# Side-chain replacements in a minibinder against a Nudix hydrolase domain

The target is the Nudix hydrolase domain-containing protein.

Target sequence: MTDQPNAASVGIVRDGRILLIKRAFAPYQNLWTFPGGRMDPGETIEQCAIREVQEELGIVIRNPRHAITQELGRHGAYRLAVFTTTDFSGAITPSDEISDHKWADPGMLPALRTTSRLDDVIRECFKVLGLSW

Starting binder, the first reference: MRKMRLSKKDEEEVYSFIKSLGIDADKHGEIIYNEVLNAVVLLFFNVELTEEDKKKIKEKLIEVLKRNGYDVKVEVGESKFGGINFFQSRQA

In silico complex, binder last:
Amino acid sequence: MTDQPNAASVGIVRDGRILLIKRAFAPYQNLWTFPGGRMDPGETIEQCAIREVQEELGIVIRNPRHAITQELGRHGAYRLAVFTTTDFSGAITPSDEISDHKWADPGMLPALRTTSRLDDVIRECFKVLGLSW
Amino acid sequence: MRKMRLSKKDEEEVYSFIKSLGIDADKHGEIIYNEVLNAVVLLFFNVELTEEDKKKIKEKLIEVLKRNGYDVKVEVGESKFGGINFFQSRQA
Repeated sequence: MTDQPNAASVGIVRDGRILLIKRAFAPYQNLWTFPGGRMDPGETIEQCAIREVQEELGIVIRNPRHAITQELGRHGAYRLAVFTTTDFSGAITPSDEISDHKWADPGMLPALRTTSRLDDVIRECFKVLGLSW
Repeated sequence: MRKMRLSKKDEEEVYSFIKSLGIDADKHGEIIYNEVLNAVVLLFFNVELTEEDKKKIKEKLIEVLKRNGYDVKVEVGESKFGGINFFQSRQA
């Protein structure tokens, strides 16, 4: 099994809600998902998570905790490490890659068109944080 | 009006074509359907594609979609994430 993740994403939780972003560009254009992206050379997967949130949203996260690793591709050629945290600061300043963002609760989720299995990933984030979704 | 989709047979034809190019599509490839854009999106995770491979794959996707009644353009690129090559259809 491949040992190293290729990318990270982050479920940022506040007041029982989770921050979702809407992608502006292909391949997941106009779909709601977590902020995230590919590892740069020389960084840890946690550093990747922190950097991508800063780049995409202009905010600083702290104490990211691993929630789940998704394997993408029909047989898992690409590993996405999903982190979660409640510890963040700064004002959300979306990059041009993000056309919209939302603090979502469970009632809103059915109306959002999301990347695959986002609801399961969100549940893992809340489970790791010891919070109710 | 009509949702853009491929039958399982057509999906497997696309995967088989990619494998004929020497690319392990079962491991690295995935077809998804973007309902907001009414698009078929072909993704390649963590595999390098030559420009010639991209051209052939694009043409194959157009061929299969045209056969299913869709007149499409296909955007080819690499995600900002890196490591994800994509082919996204759009009605012409």

Structures and binding effects alike come from a structural model; they are likely, but they have not been verified by experiment.

## The loop after strand 1, and strands 2 and 4

The first design carries a single replacement, p.Val36Asp, in the binder's loop after strand 1. It is predicted to bind better than the starting binder and becomes the reference. Val36 packs against the target's Asn30 and Arg113. Asp36 still packs on Asn30 and adds a hydrogen bond to it, while the Arg113 contact goes. The likely reason is polarity: aspartate can pair with the polar Asn30 and valine cannot. The backbone of the binder's Gly82 also gains a hydrogen bond to the target's Arg38.

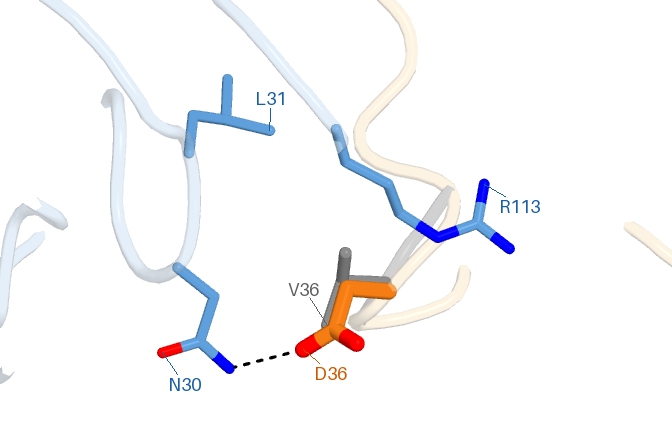
Close-up of p.Val36Asp, with the old side chain gray, the new one orange and the target's Asn30, Leu31 and Arg113 blue. Throughout, dashed lines are the polar contacts of just the one model drawn; the discussion ignores those that don't recur across predictions.

In strand 4 of the binder, the next design makes the replacement p.Phe86Tyr. It is predicted to bind far worse, so the Asp36 design remains the reference. Phe86 packs on the target's Ala26 and Pro27, a nonpolar patch. The model finds no reliable placement for the tyrosine variant, so its new contacts cannot be read. Tyrosine differs from phenylalanine only by a hydroxyl, and that added polar group may be what this patch does not accommodate.

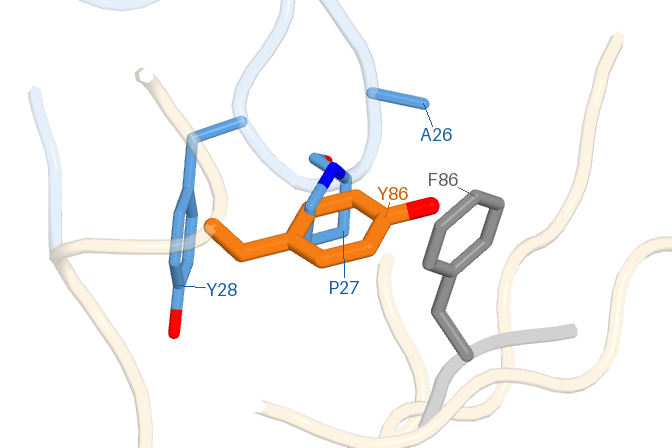
Close-up of p.Phe86Tyr, laid onto the reference pose, with the target's Ala26, Pro27 and Tyr28.

Four replacements come together in p.Gly29Ser/p.Leu37Val/p.Phe45Met/p.Ile84Leu, spread over strands 1, 2 and 4 and the loop after strand 1. This design is predicted to bind far worse, and the reference is unchanged. In the reference, the backbone of Gly29 hydrogen-bonds with that of the target's Arg74, Leu37 packs on Gln29, Phe45 on Leu72, Gly73 and Tyr78, and Ile84 on Tyr78. None of these can be traced in the variant, which has no trustworthy pose. Losing the aromatic ring of Phe45 beside Tyr78 may contribute, but the four changes cannot be separated.

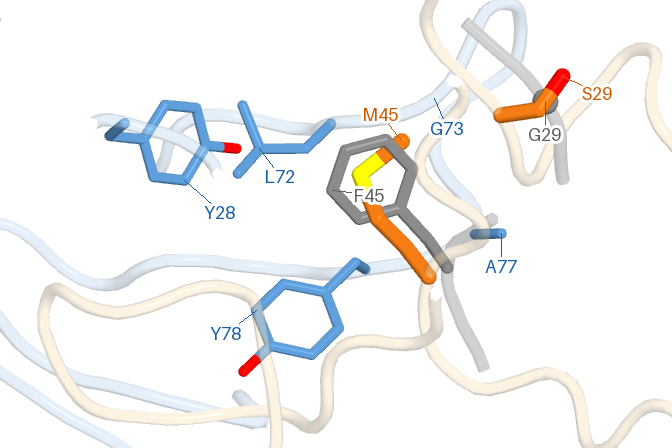
Close-up of p.Phe45Met and p.Gly29Ser, laid onto the reference pose, with the target's Tyr28, Leu72, Gly73, Ala77 and Tyr78.

## Helix 1 and the loops around it, with strand 2

The design p.Tyr15Pro/p.His28Asn/p.Glu35Lys/p.Phe81Val touches helix 1 and three loops of the binder. It is predicted to bind far worse and is not carried forward. Before the change, Tyr15 packs on the target's Arg74, His28 on Ala77, and Phe81 on Gly36 and Gly37, while Glu35 forms a salt bridge with Arg113. The variant cannot be placed with confidence. Lysine at position 35 would probably repel Arg113 where glutamate attracts it, though the other three replacements may matter as much.

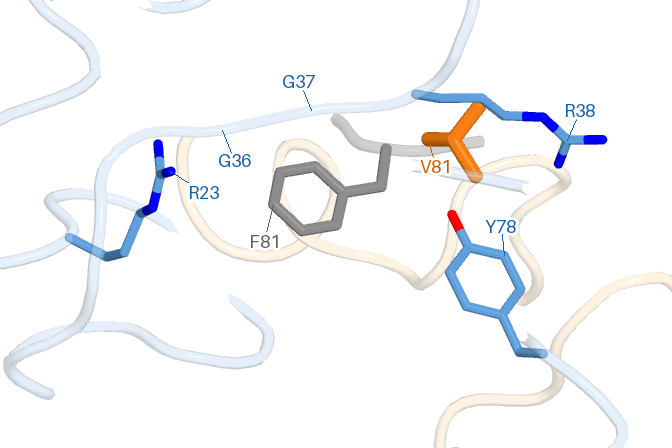
Close-up of p.Phe81Val, laid onto the reference pose, with the target's Arg23, Gly36, Gly37, Arg38 and Tyr78.

Next comes p.Leu43Gly/p.Asn46Gly/p.Phe86Leu, in strand 2, the loop after it and strand 4. The design is predicted to bind far worse, leaving the reference as it was. Leu43 packs on the target's Pro27 and Tyr28; Asn46 hydrogen-bonds to Asn6 and packs on Tyr78; Phe86 covers Ala26 and Pro27. No dependable pose emerges for the variant. Glycine has no side chain to fill the places of Leu43 and Asn46, which may explain part of the loss.

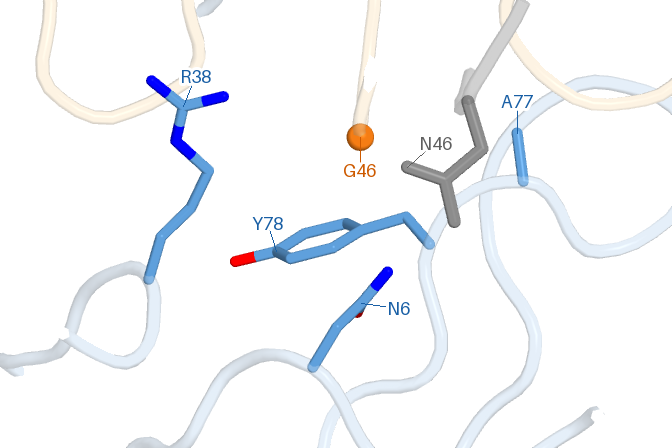
Close-up of p.Asn46Gly, with the target's Asn6, Arg38, Ala77 and Tyr78.

Positions 46 and 86 change again in p.Lys27Leu/p.Asn46Arg/p.Phe86Thr, along with a loop residue before strand 1. Much worse binding is predicted, and the reference holds. The binder's Lys27 packs on the target's Ala77, and the roles of Asn46 and Phe86 are as just described. Again the model commits to no pose. Threonine is smaller and more polar than phenylalanine, so it is probably a poor cover for Ala26 and Pro27, but the effect cannot be assigned to it alone.

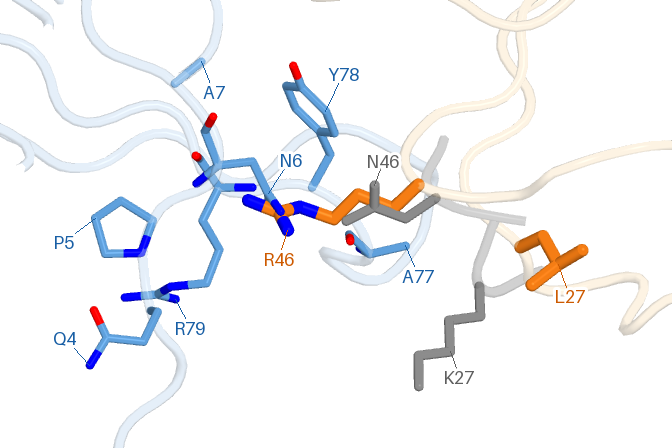
Close-up of p.Asn46Arg and p.Lys27Leu, laid onto the reference pose, with the target's Gln4, Pro5, Asn6, Ala7, Ala77, Tyr78 and Arg79.

## The loop between strands 3 and 4, and strand 4

The design p.Asn46Leu/p.Phe81Arg/p.Gly82Leu alters the loop after strand 2 and the loop between strands 3 and 4. It is predicted to bind far better and becomes the new reference. Leu46 gives up the hydrogen bond to the target's Asn6 but packs on Asn6 and Tyr78. Phe81 had packed on Gly36 and Gly37; Arg81 forms salt bridges with Glu52, Glu55, Glu56 and Glu97, despite lying near Arg23 and Arg51. Leu82 packs on Pro27 and Tyr28, and its backbone keeps the hydrogen bond to Tyr78. Opposite charge at position 81 is a plausible main cause, although this design does not isolate it.

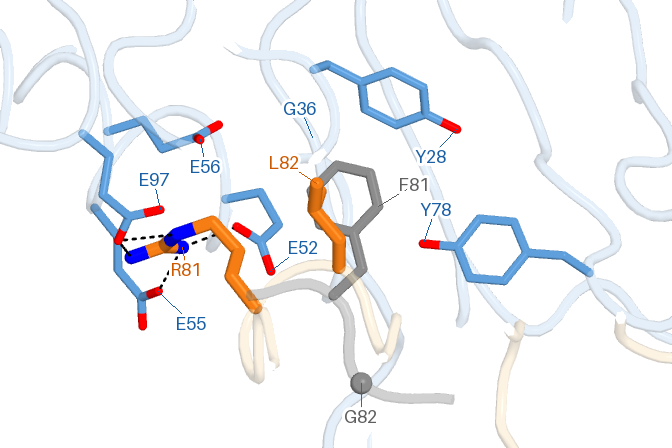
Close-up of p.Phe81Arg and p.Gly82Leu, with the target's Tyr28, Gly36, Glu52, Glu55, Glu56, Tyr78 and Glu97.

Two neighbors of Arg81 are replaced in p.Val41Met/p.Lys80Gln/p.Leu82Gln, together with a strand 2 residue. The design is predicted to bind far worse and is set aside. Val41 has only a marginal contact with the target's Pro27, and Lys80 hydrogen-bonds to Arg38 through its backbone. Leu82 packs on Pro27 and Tyr28. The variant's pose is unresolved. Polar glutamine is probably a weaker partner than leucine for that packing, but the three changes arrive together.

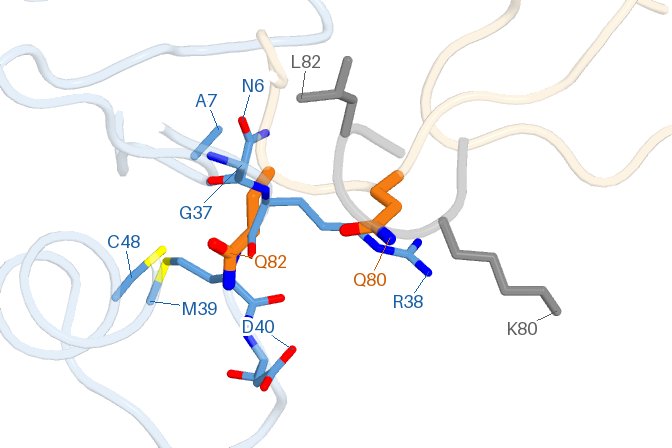
Close-up of p.Leu82Gln and p.Lys80Gln, laid onto the reference pose, with the target's Asn6, Ala7, Gly37, Arg38, Met39, Asp40 and Cys48.

In strand 4, the single replacement p.Gln88Lys follows. It is predicted to bind far worse, and the reference does not move. Gln88 hydrogen-bonds to the target's Gln29; the lysine variant has no confident placement. Lysine can also hydrogen-bond, so the known contact does not fully explain so large a loss. The change does put a positive charge where a neutral side chain stood.

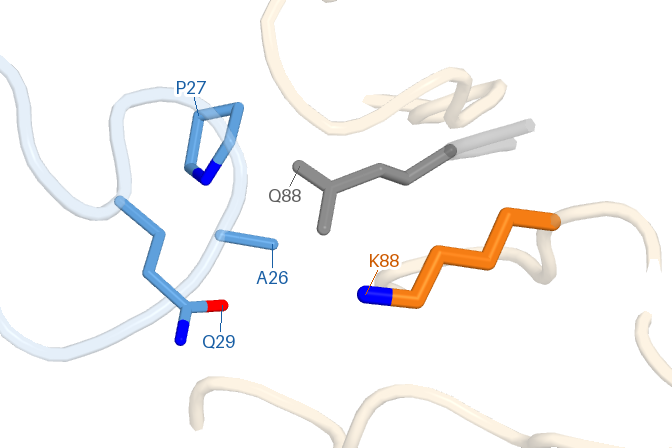
Close-up of p.Gln88Lys, with the target's Ala26, Pro27 and Gln29.

Another single replacement, p.Arg81Leu, returns to the loop between strands 3 and 4. It is predicted to bind far worse, so Arg81 stays in the reference. The arginine has salt bridges with the target's Glu52, Glu55, Glu56 and Glu97, and its backbone hydrogen-bonds with that of Arg38. No reliable pose is available for the leucine variant. Leucine carries no charge to pair with the four glutamates, which is the likeliest reason, and here no other change clouds the comparison.

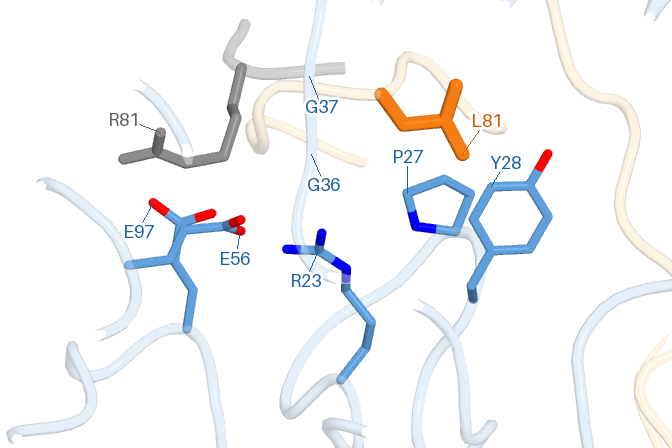
Close-up of p.Arg81Leu, laid onto the reference pose, with the target's Arg23, Pro27, Tyr28, Gly36, Gly37, Glu56 and Glu97.

## Strands 1 to 4 and the edge loops

The design p.Leu43Ala/p.Glu75Gln/p.Phe86Glu changes strands 2, 3 and 4. Its predicted binding is far worse, and the reference persists. Leu43 packs on the target's Pro27 and Tyr28, Phe86 on Ala26 and Pro27, and Glu75 has only faint contact with Ala26 and Gln29. The model gives no firm pose. A charged glutamate at position 86 is probably a poor match for the nonpolar Ala26 and Pro27, with the smaller Ala43 a possible second factor.

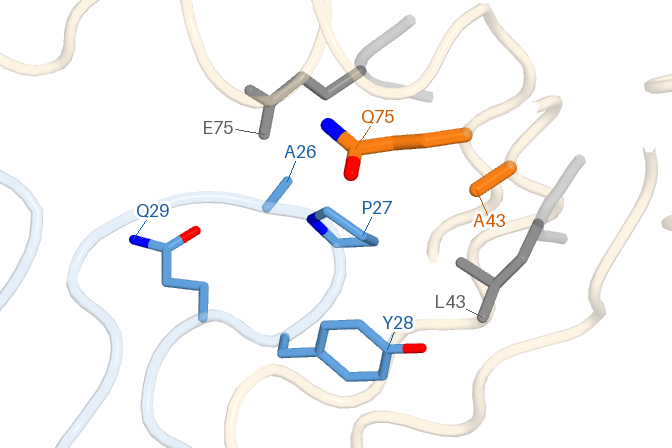
Close-up of p.Leu43Ala and p.Glu75Gln, with the target's Ala26, Pro27, Tyr28 and Gln29.

Then p.Lys27Glu/p.Ile32Met/p.Lys80Glu/p.Gln91Pro combines two loop positions with strands 1 and 4. This design is predicted to bind better and becomes the reference. Glu27 still packs on the target's Ala77 but loses a backbone hydrogen bond with it. Met32 packs on Leu31 as well as Tyr28, the only partner of Ile32; its longer side chain may help. Glu80 keeps the backbone hydrogen bond to Arg38, and position 91 has no steady contact before or after. Which replacement matters most is unknown.

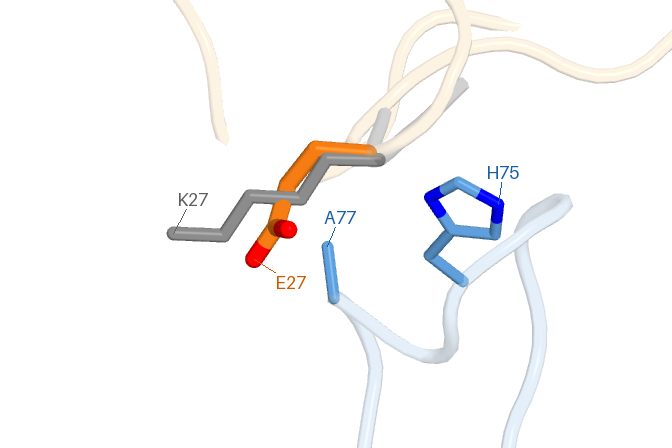
Close-up of p.Lys27Glu, with the target's His75 and Ala77.

Helix 1, the loop after strand 2 and strand 4 all change in p.Glu12Asp/p.Leu46Val/p.Gln88Tyr. The design is predicted to bind far worse and is dropped. Here the model does give contacts. Asp12 loses the salt bridge that Glu12 makes with the target's Arg74. Val46 keeps Tyr78 but loses Asn6 and Arg38. Tyr88 packs on Ala26 and Pro27 but no longer hydrogen-bonds to Gln29. Shorter side chains at positions 12 and 46 may simply reach less of the target.

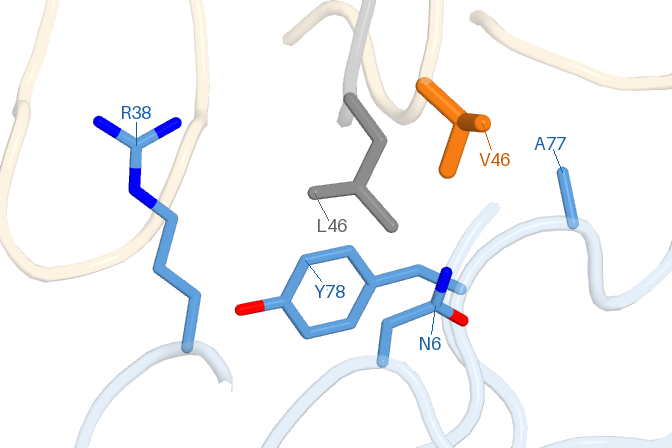
Close-up of p.Leu46Val, with the target's Asn6, Arg38, Ala77 and Tyr78.

The design p.Ala25Ser/p.Val41Ala/p.Arg81His/p.Gln88Asn also spans several regions. It is predicted to bind far worse, and the reference is kept. His81 retains hydrogen bonds to the target's Glu52 and Glu56, but all four of arginine's salt bridges disappear. Ala41 loses Val41's packing on Pro27, and Asn88 loses the hydrogen bond to Gln29. Position 25 has only slight contact either way. Histidine's weaker positive charge is a likely contributor, not a proven sole cause.

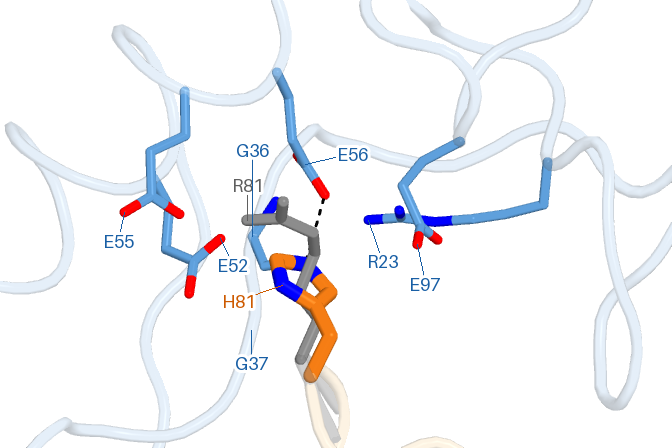
Close-up of p.Arg81His, with the target's Arg23, Gly36, Gly37, Glu52, Glu55, Glu56 and Glu97.

With p.His28Gln/p.Glu75Asp/p.Leu82Lys, changes fall before strand 1, in strand 3 and beside Arg81. The design is predicted to bind far worse, so the reference stands. Lys82 loses leucine's packing on the target's Pro27 and Tyr28, gains a hydrogen bond to the backbone of Gly36, and sits near the like-charged Arg23. Gln28 keeps only a trace of the Ala77 contact, and Asp75 has none that is steady. The binder also shifts on the target. Repulsion between Lys82 and Arg23 may take part.

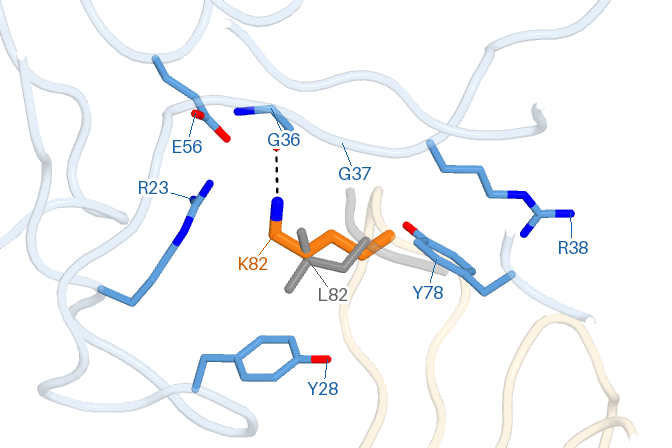
Close-up of p.Leu82Lys, with the target's Arg23, Tyr28, Gly36, Gly37, Arg38, Glu56 and Tyr78.

The design p.Glu30Arg/p.Leu46Arg/p.Gly83Glu places charged residues in strand 1, the loop after strand 2 and strand 4. It is predicted to bind far worse and is not adopted. Glu30's side chain hydrogen-bonds to the backbone of the target's Gly73, Leu46 packs on Asn6, Arg38 and Tyr78, and Gly83 only grazes Arg38. The variant's pose is uncertain. Arginine at position 46 would probably be repelled by Arg38, though the design does not test it alone.

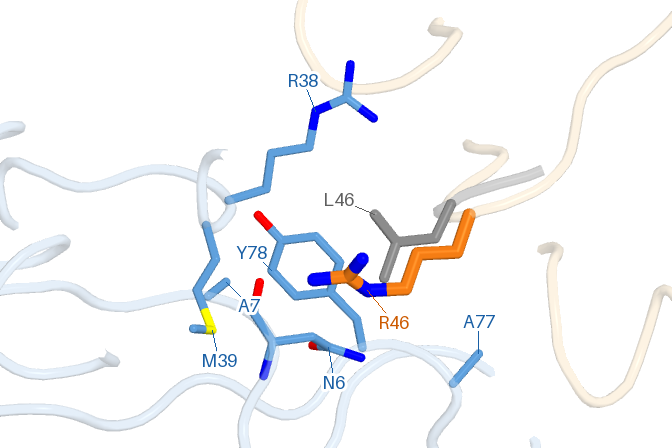
Close-up of p.Leu46Arg, laid onto the reference pose, with the target's Asn6, Ala7, Arg38, Met39, Ala77 and Tyr78.

Nonpolar residues enter at four positions in p.Glu27Leu/p.Phe45Leu/p.Glu78Leu/p.Gln88Val. Predicted binding is far worse, and the reference remains. Glu27 packs on the target's Ala77, Phe45 on Leu72, Gly73 and Tyr78, and Glu78 makes slight contact with Arg38. Gln88 packs on Ala26 and hydrogen-bonds to Gln29. The model offers no secure pose. Valine's side chain cannot replace that hydrogen bond, one possible reason among several.

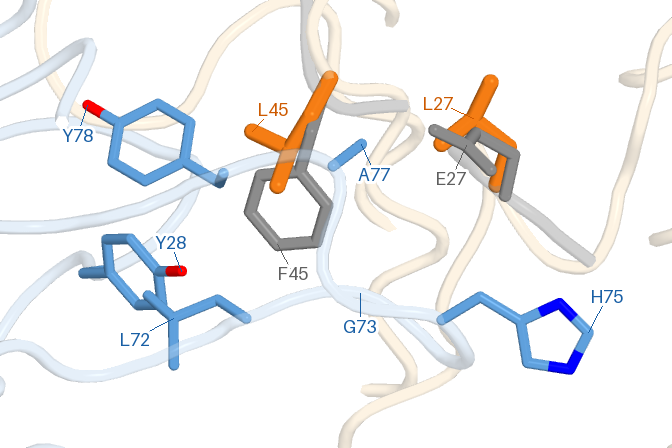
Close-up of p.Glu27Leu and p.Phe45Leu, laid onto the reference pose, with the target's Tyr28, Leu72, Gly73, His75, Ala77 and Tyr78.

The design p.Glu27Lys/p.Met32Ile/p.Leu46Asn/p.Pro91Gln restores the starting binder's residue at all four positions. It is predicted to bind far worse than the reference, which is retained. Lys27 still packs on the target's Ala77, but Ile32 loses Leu31, and Asn46 keeps Tyr78 while losing Asn6 and Arg38. Position 91 again has no steady contact. Reduced nonpolar packing at positions 32 and 46 is a reasonable, unisolated explanation.

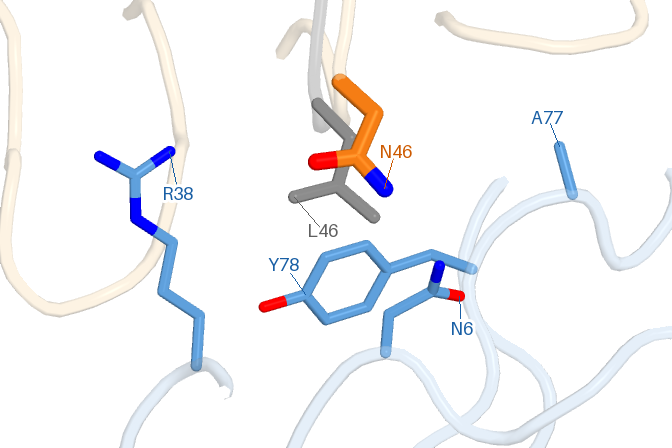
Close-up of p.Leu46Asn, with the target's Asn6, Arg38, Ala77 and Tyr78.

At the start of strand 4, p.Gly83Ala is a lone replacement. It is predicted to bind far worse, and the reference is again unchanged. Gly83 has only slight contact with the target's Arg38, and the alanine variant has no confident pose. The contacts do not explain the size of this loss; perhaps there is no room for even one methyl group.

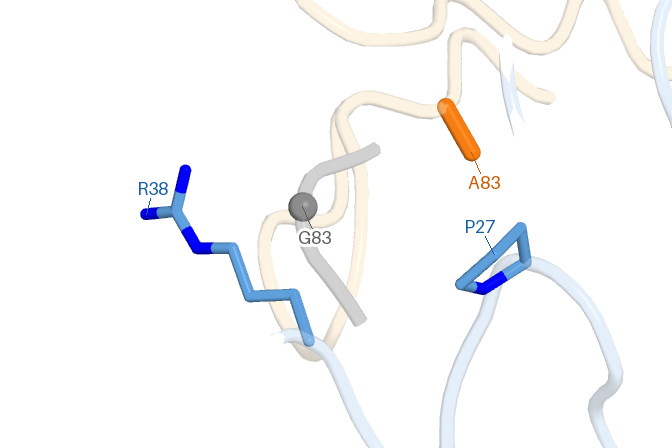
Close-up of p.Gly83Ala, laid onto the reference pose, with the target's Pro27 and Arg38.

## The resulting interface

The best design overall is the reference left standing: the starting binder with p.Lys27Glu/p.Ile32Met/p.Val36Asp/p.Asn46Leu/p.Lys80Glu/p.Phe81Arg/p.Gly82Leu/p.Gln91Pro. It is predicted to bind far better than the start.

Best design: MRKMRLSKKDEEEVYSFIKSLGIDADEHGEIMYNEDLNAVVLLFFLVELTEEDKKKIKEKLIEVLKRNGYDVKVEVGESERLGINFFQSRPA

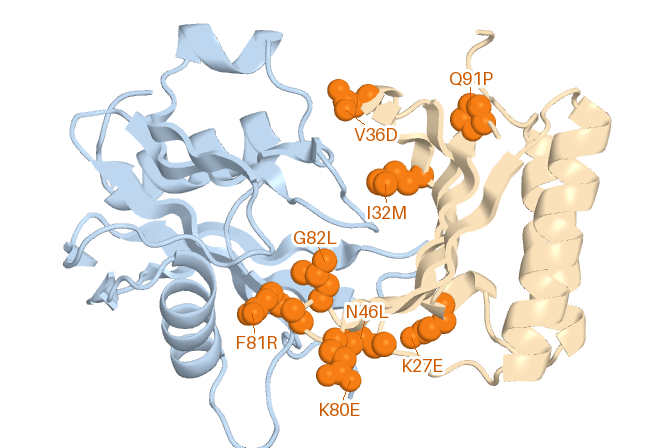
The whole complex, target pale blue and binder pale orange, with the side chains that differ from the starting binder as orange spheres.

## What this target wants from a binder

The predictions favor a positive charge facing the target's glutamates 52, 55, 56 and 97. Arginine at position 81 fills this role; leucine alone fails there, and histidine fails in company.

Around Ala26, Pro27 and Tyr28, they favor nonpolar side chains: Phe86, Leu43 and Leu82. Phe86 is the best tested, since even tyrosine alone is predicted to cost a great deal. Phe45 and Leu46 appear to serve Tyr78 in a similar way, but their replacements were always tried in company.

Polar partners matter at the edges. Asp36 suits Asn30, on single-replacement evidence. Gln88 suits Gln29, and lysine alone is unfavorable there. Glu12 and Glu35 pair with Arg74 and Arg113, with less certain support. Gly83 is best left alone, for reasons the contacts do not show.

The predictions advise against polar or charged residues on the nonpolar patch, added positive charge near Arg23, Arg38 or Arg113, and shortened side chains where reach matters. Except where a replacement was tested alone, these remain inferences from combined changes.